# Fitting a minibinder to a BadM/Rrf2 regulator

Covering a greasy protein surface is harder when charges are scattered through it: nonpolar side chains must fit closely, while charged groups need either a partner or access to water. The site studied here, on a BadM/Rrf2 family transcriptional regulator from Sulfobacillus, posed this problem with its mixture of leucines, valines, aromatic rings, lysines and glutamates. All structures were computed, and each effect came from comparing predicted interfaces rather than from measurement.

Target sequence: MNGLKTSLKVGLQILKQLALADGEPVTVRFLAETLQQSDKYLEQLLLPLRRARIVRSIRGAHGGYALARPAKQIRLHEIVAVLQGAFVFCDCGNQKCHECVNPEFWQELETCIDEALASVTLADVIHPTVKPRRLAPTVVEGPWVQGGLGI

Starting binder, 69 residues: SEEEDAIEAVLKLLKIFKGAINSDEDASLRQLLRALKDFAESTDSSIVKKIVKNFKDSLKRMLSRFSSS

Modelled complex:
């Protein structure tokens, strides 16, 4: 109904945790406790992410999951495609849409959306580079940066 | 936290893109562009602003192809 699956938010939260671990394996148990989700539900999300080579499984007693590629190389459109599916404005390919006058227009608009989502990465989402706007500079006039020296 | 704000901002943006499909093509595009403009102006998320800018650039190229054909 809302158009976005709830698994997209949880999937982004999984990927955030894996990115914060910086290549160290993260167990499903840790994710379940941290995200307040069942192990089963998380396994259901991790499977398609693994098949898409966004995450990888690591076997052994110290195993778990990690990102398959650096967060800087995993594009947002890949994540959305796996967890949400394609944005489809017109389903005219199956000949059921009698209202779509110009399916090429909608398909190219979908491409524009995909290109825009491809312009950012998982690293951007979990470590945003939002710079605070310059705060009013009422603070610094003097050279007391060296005040600890008593000069 | 900034991290939660960024994920939430991205989710709101994706809802805007997903929601654009319920009108004819002119009304849907105008509604989409208005919603994107309003959200990009109201948010501090540089990620959202970057996505919206790149979408507009891609859309301009697309529209140029349609007008030149």
């Amino acid at each position: 109904m809302n158009g976005l699956k709830t698994s997209l938010k949880v999937g982004l939260q999984i990927l955030k945790q894996l990115a914060l671990a910086d290549g160290e394996p993260v167990t499903v148990r840790f994710l379940a406790e941290t995200l307040q989700q069942s192990d089963k539900y998380l396994e259901q999300l991790l499977l398609p992410l693994r098949r898409a080579r966004i995450v990888r499984s690591i076997r052994g007693a110290h195993g778990g999951y990690a990102l398959a590629r650096p967060a800087k190389q995993i594009r947002l459109h890949e994540i959305v495609a796996v967890l949400q599916g394609a944005f489809v404005f017109c389903d005219c390919g199956n000949q059921k849409c009698h209202e779509c006058v110009n399916p090429e227009f909608w398909q190219e608009l979908e491409t524009c959306i995909d290109e825009a989502l491809a312009s950012v990465t998982l690293a951007d989402v979990i470590h945003p580079t939002v710079k605070p706007r310059r705060l009013a500079p009422t603070v610094v006039e003097g050279p007391w940066v060296q005040g600890g020296l008593g000069i | 936290s900034e991290e939660e704000d960024a994920i939430e901002a991205v989710l709101k943006l994706l809802k805007i893109f997903k929601g654009a499909i319920n009108s004819d093509e002119d009304a849907s595009l105008r509604q989409l562009l208005r919603a994107l403009k309003d959200f990009a102006e109201s948010t501090d998320s540089s990620i959202v602003k970057k996505i919206v800018k790149n979408f507009k650039d891609s859309l301009k190229r697309m529209l140029s192809r349609f007008s030149s054909s």

The binder met the target chiefly through its first and third helices. Each design was made from, and compared with, the parent sequence, meaning the best one so far. All mutations were in the binder.

## 1. K18L

K18, in helix 1, lay against target G3, L4 and F87. Replacing it with leucine was predicted to be neutral, and the parent sequence was kept. Leucine still touched target L4 and F87, suggesting that the lysine had contributed through its hydrocarbon stem more than its charge.

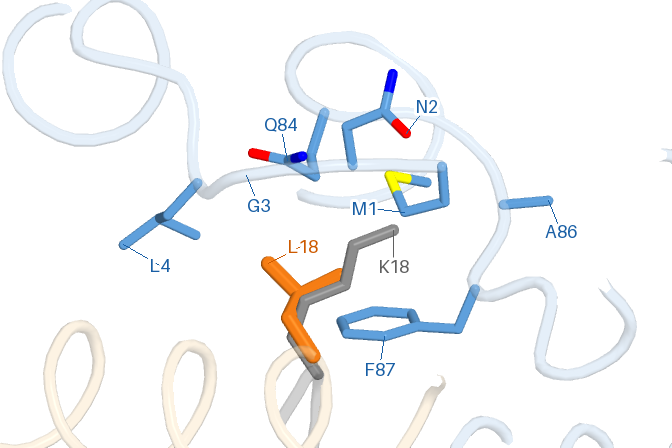
K18L near target G3, L4 and F87, with the old side chain in gray, the new one in orange and target residues in blue. Dashes in these pictures mark polar contacts in a single prediction; the text counts only contacts that most of the models share.

## 2. E2P/F17I/N54W/S58Q

Loop residue E2 grazed target P128, and F17 in helix 1 rested on target I113. In helix 3, N54 and S58 hydrogen-bonded to target S119 and E115, respectively. Predicted affinity was much lower with the four mutations, which were discarded.

Both hydrogen bonds disappeared: W54 leaned on target E115 and A116, and Q58 touched only C112. I17 kept its contact and added target F87, while P2 remained peripheral. The lost polar pairings were a plausible cause, although no mutation was tested alone.

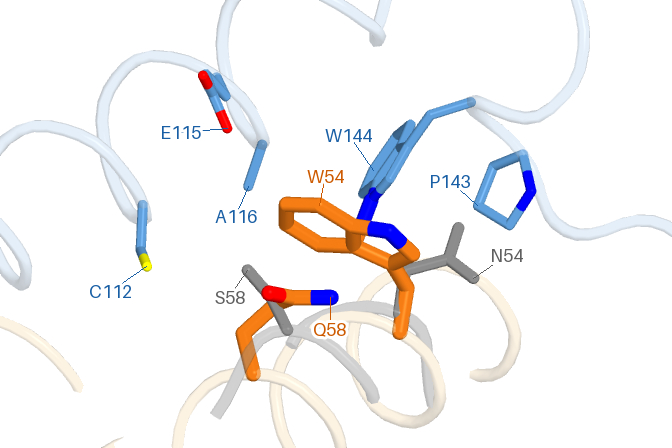
N54W and S58Q near target C112, E115 and A116, with the old binder laid onto the new pose.

## 3. L11Q/E25W/I51F/L59V

L11 in helix 1 contacted target L8 and K9, and E25 in helix 2 lay across target F105 and W106. In helix 3, I51 covered target A116, L117 and V120, while L59 skirted L109 and C112. This design came out far behind in the prediction and was dropped.

The binder shifted. Q11 lost target K9 and F51 lost V120, whereas W25 kept both aromatic neighbors and V59 met C112. A polar amide at 11 or a rigid ring at 51 may have disturbed the nonpolar fit.

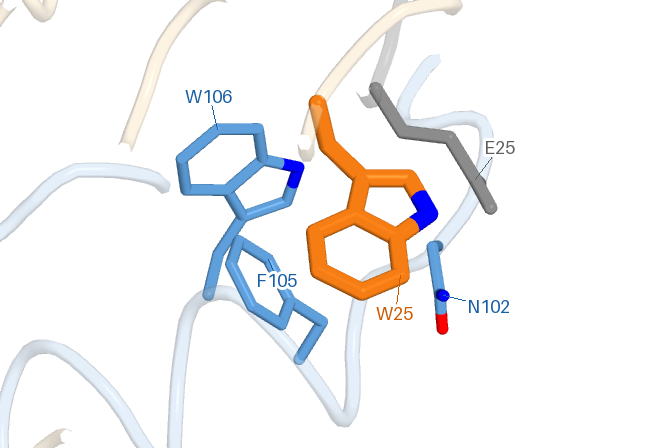
E25W beside target N102, F105 and W106, with the old binder laid onto the new pose.

## 4. E25R

This mutation reversed the charge lying against target F105 and W106. It was predicted to be harmless but brought no gain, so E25 stayed. Arginine retained only the W106 contact. The sign of the charge apparently mattered little beside these uncharged rings.

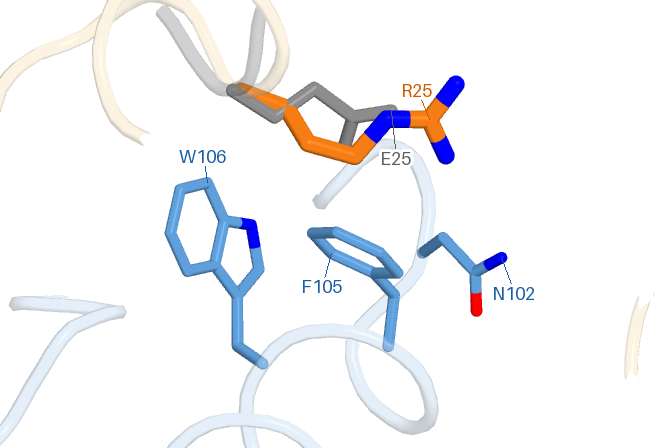
E25R near target F105 and W106.

## 5. E3D

E3, in the N-terminal loop, touched target K16 and I126. Shortening it to aspartate left predicted affinity essentially unchanged, and the parent sequence stood. D3 remained beside target K16 and exchanged I126 for H127, as a flexible terminus might easily do.

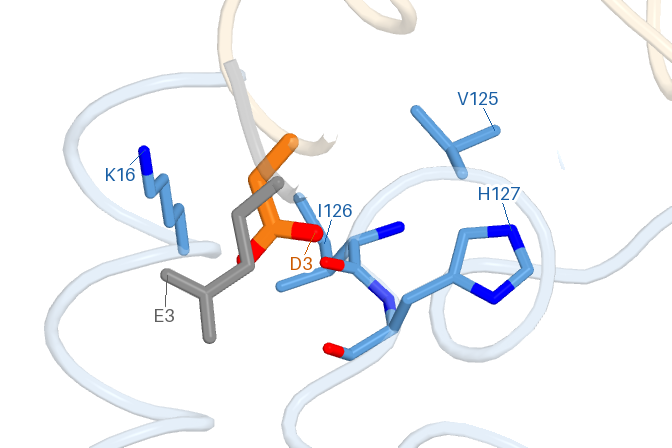
E3D near target K16, I126 and H127.

## 6. I7E

I7 in helix 1 rested against target L12. Glutamate here was computed to be neutral and was not adopted. It preserved the L12 contact, and its backbone formed a hydrogen bond with that of target V125. This bond may have offset the loss of hydrophobic surface.

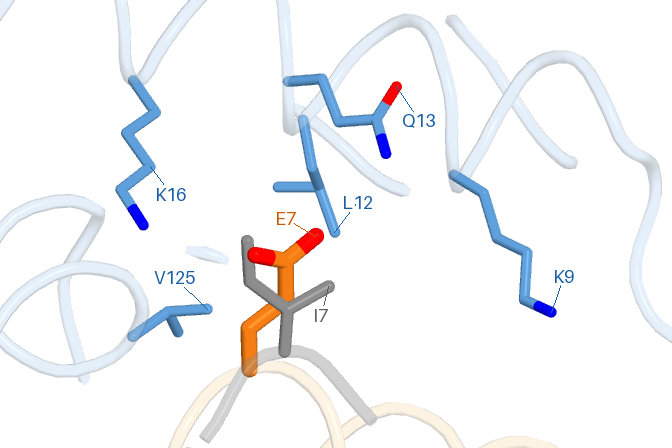
I7E among target L12, K16 and V125.

## 7. F66Y

F66, in the C-terminal loop, contacted target E104, F105 and E108. With tyrosine, the design came out level in the prediction, leaving the parent sequence in place. Y66 stayed against target F105 and hydrogen-bonded to its backbone but lost both glutamate contacts, apparently an even trade.

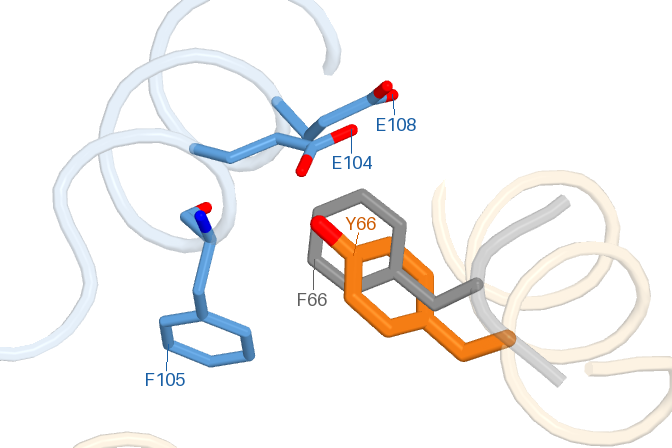
F66Y near target E104, F105 and E108.

## 8. K15E

K15 in helix 1 leaned on target L4. The charge reversal was predicted to be neutral and was not carried forward. E15 had no persistent target contact, which implied that the lysine's contribution had been small.

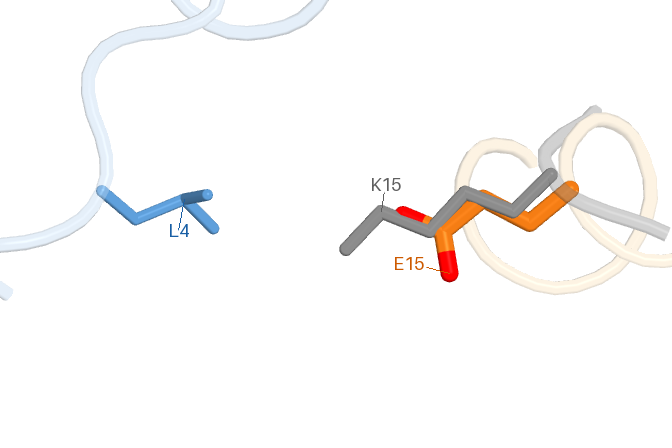
K15E beside target L4.

## 9. E8Q/K50R/I51V/M62F

E8 in helix 1 formed a salt bridge with target K9. In helix 3, K50 hydrogen-bonded to the target S119 backbone, I51 covered A116, L117 and V120, and M62 met F105, E108 and C112. The combination was computed to be highly unfavorable and was rejected.

The complex could not be modelled reliably, so contacts offered no explanation. Removing a charge, trimming one nonpolar residue and stiffening another could each have contributed.

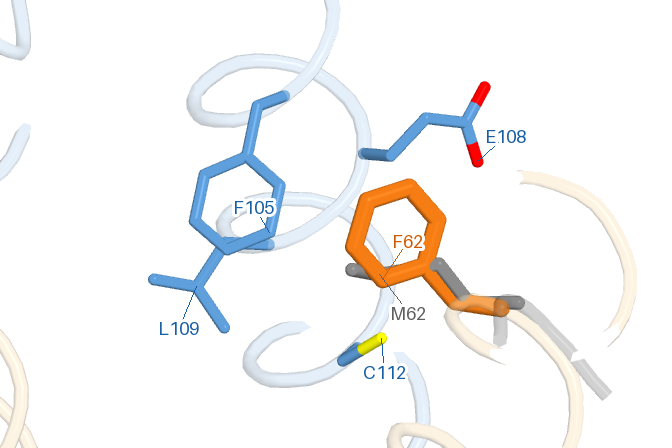
M62F near target F105, E108, L109 and C112.

## 10. V10L/I47W/I51V/S58F

V10 in helix 1 touched target L76. Along helix 3, I47 contacted target V120, D124 and V125, I51 sat over A116, L117 and V120, and S58 bonded to E115. Together the mutations were predicted to be strongly deleterious, and none was kept.

L10 held its contact, but W47 lost target D124, V51 lost L117, and F58 could not form serine's hydrogen bond. Two large rings and a shortened side chain may have made helix 3 sit less evenly on the target.

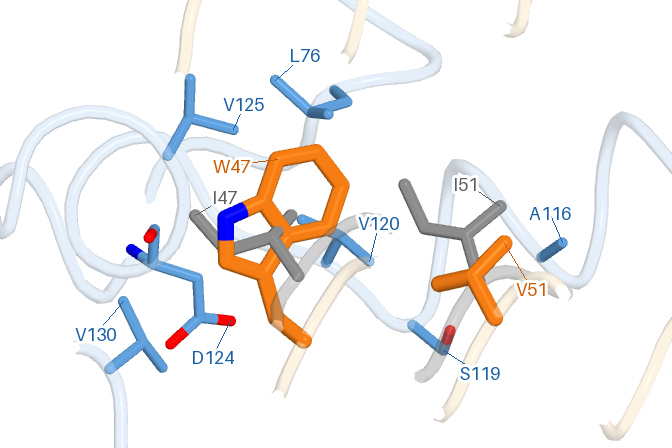
I47W and I51V near target A116, V120, D124 and V125.

## 11. L59F

L59 in helix 3 only brushed target L109 and C112. Phenylalanine made no appreciable difference to predicted affinity, so leucine remained. The ring reached target L109, but binder A20, E25 and S28 lost contacts with target F89, F105 and W106, respectively, perhaps cancelling the gain.

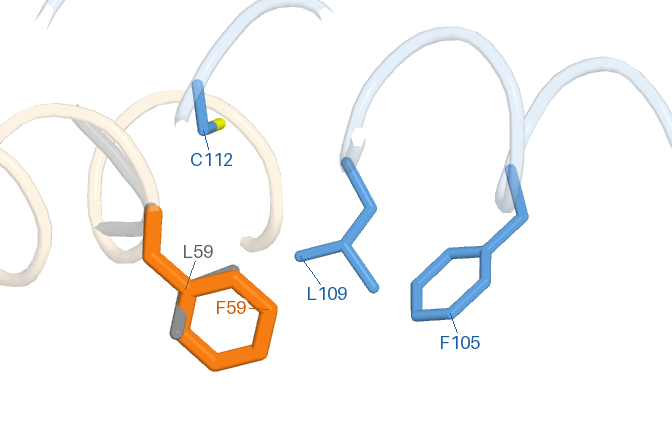
L59F near target F105, L109 and C112.

## 12. E2Q/I7F/L11W/F66G

E2 lay at the fringe near target P128, I7 touched L12, L11 contacted L8 and K9, and F66 met E104, F105 and E108. Predicted affinity was far lower for this design, and the parent sequence was retained.

The binder moved, with Q2 meeting target V125, F7 lying on K5, L8 and K9, and W11 touching only K5. G66 made no lasting contact, and the salt bridge from binder E8 to target K9 broke. Two bulky rings may have displaced helix 1, though the missing ring at 66 could also have mattered.

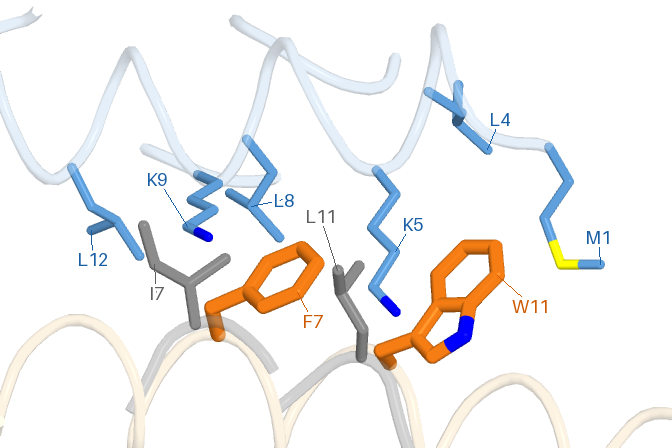
I7F and L11W near target K5, L8, K9 and L12, with the old binder laid onto the new pose.

## 13. I21F

I21, in the loop after helix 1, touched target F89. Phenylalanine was predicted to be beneficial, and this design became the parent sequence.

F21 contacted both target F89 and W106, while binder A6 and V10 gained contacts with target V125. The larger, flat side chain probably filled the space between the target's aromatic residues better than isoleucine. Because this was a single mutation, the predicted gain could be assigned to it, even though binder E3 and L14 each lost a contact.

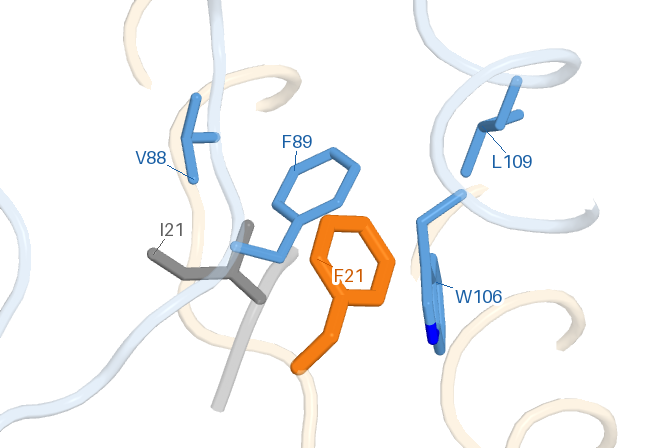
I21F among target V88, F89, W106 and L109.

## 14. G19L

G19, in the same loop, made only a glancing contact with target N2. Leucine was computed to be neutral, so the parent sequence remained the I21F design. The new side chain found no stable partner on the target, and so presumably buried little additional surface.

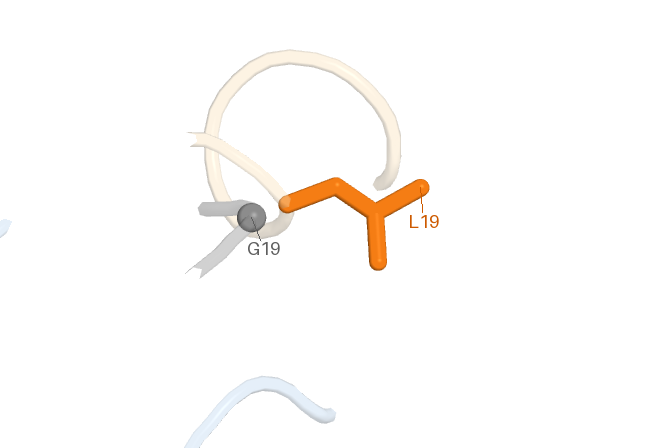
G19L, with no target residue close enough to be drawn.

## 15. I7E/I47V/M62R/F66Y

In the parent sequence, I7 touched target L12 and K16, and I47 touched V120 and D124. M62 lay against target F105, E108 and C112, and F66 against F105 and E108. The design came out ahead in the prediction, and all four mutations joined I21F in the new parent sequence.

R62 formed salt bridges with target E108 and E115 while contacting T111 and C112, although binder R65 gave up its own bridge to E108. E7 again made the backbone bond to target V125, V47 kept isoleucine's partners, and Y66 rested on F105.

Arginine's long stem and positive tip suited a nonpolar patch flanked by acids. Since I7E and F66Y had each been predicted to be neutral in the starting binder, M62R was an attractive explanation, but I47V or the combination could not be excluded.

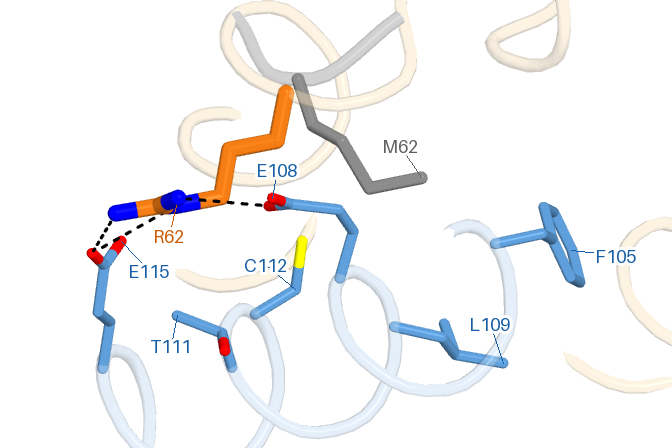
M62R near target E108, T111, C112 and E115.

## 16. L11F/N22T/E25D/L63M

L11 contacted target L8, K9 and L12, and loop residue N22 grazed W106. E25 lay across target F105 and W106, while L63, just past helix 3, met F105, E108 and L109. These mutations were predicted to be harmful as a set and were not kept.

F11 lost target L8 and L12 while gaining L4, and the backbone bond from binder E7 to target V125 disappeared. The shorter D25 scarcely reached target F105, T22 stayed marginal, and M63 added C112. A poorer fit at 11 or 25 may have outweighed that addition.

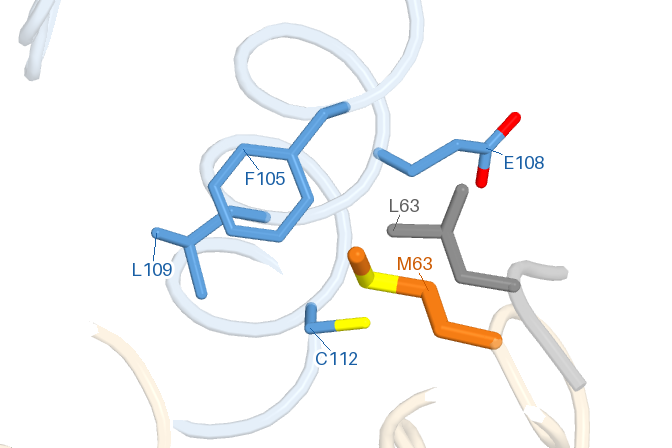
L63M near target F105, E108, L109 and C112.

## What this target wants from a binder

The best design overall was design 15, which differed from the start by I7E/I21F/I47V/M62R/F66Y.

Final sequence: SEEEDAEEAVLKLLKIFKGAFNSDEDASLRQLLRALKDFAESTDSSVVKKIVKNFKDSLKRRLSRYSSS

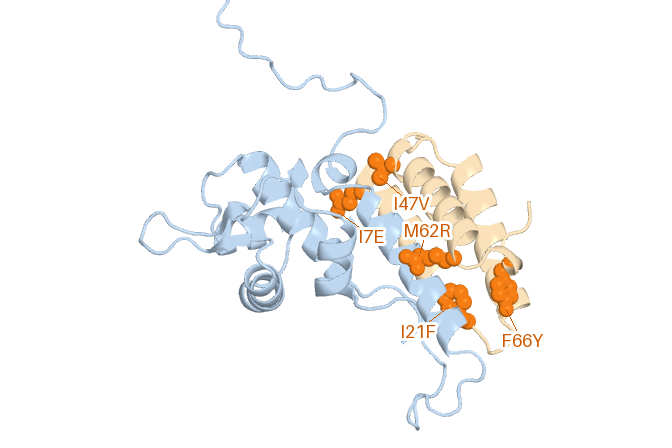
The final complex, with the target in pale blue, the binder in pale orange and the side chains that differ from the start as orange spheres.

The predictions favored a nonpolar center with polar partners along its edge. In the confidently modelled final interface, binder L11, L14 and F17 covered target L4, L8, L12, F87 and I113, while I51 and F55 covered the target helix from L109 to V120. The clearest preference was for phenylalanine at binder position 21, which finally lay against target V88, W106 and L109.

Along helix 3, the favored pattern was K50 and N54 hydrogen-bonding to target S119, a small hydroxyl at 58 for target E115, and arginines at 61 and 62 facing the acidic patch of E108 and E115. Binder positions 3, 15, 18, 19, 25 and 59 each tolerated a single substitution without predicted gain, as did 7 and 66.

The changes to avoid were less certain, because they came in groups. Every design that replaced L11, I51 or S58 had lower predicted affinity, as did those with tryptophan at 47 or 54. The predictions therefore favored keeping the aliphatic residues at 11 and 51, preserving the short polar side chains at 54 and 58, and placing aromatic bulk at 21 rather than crowding the two main helices.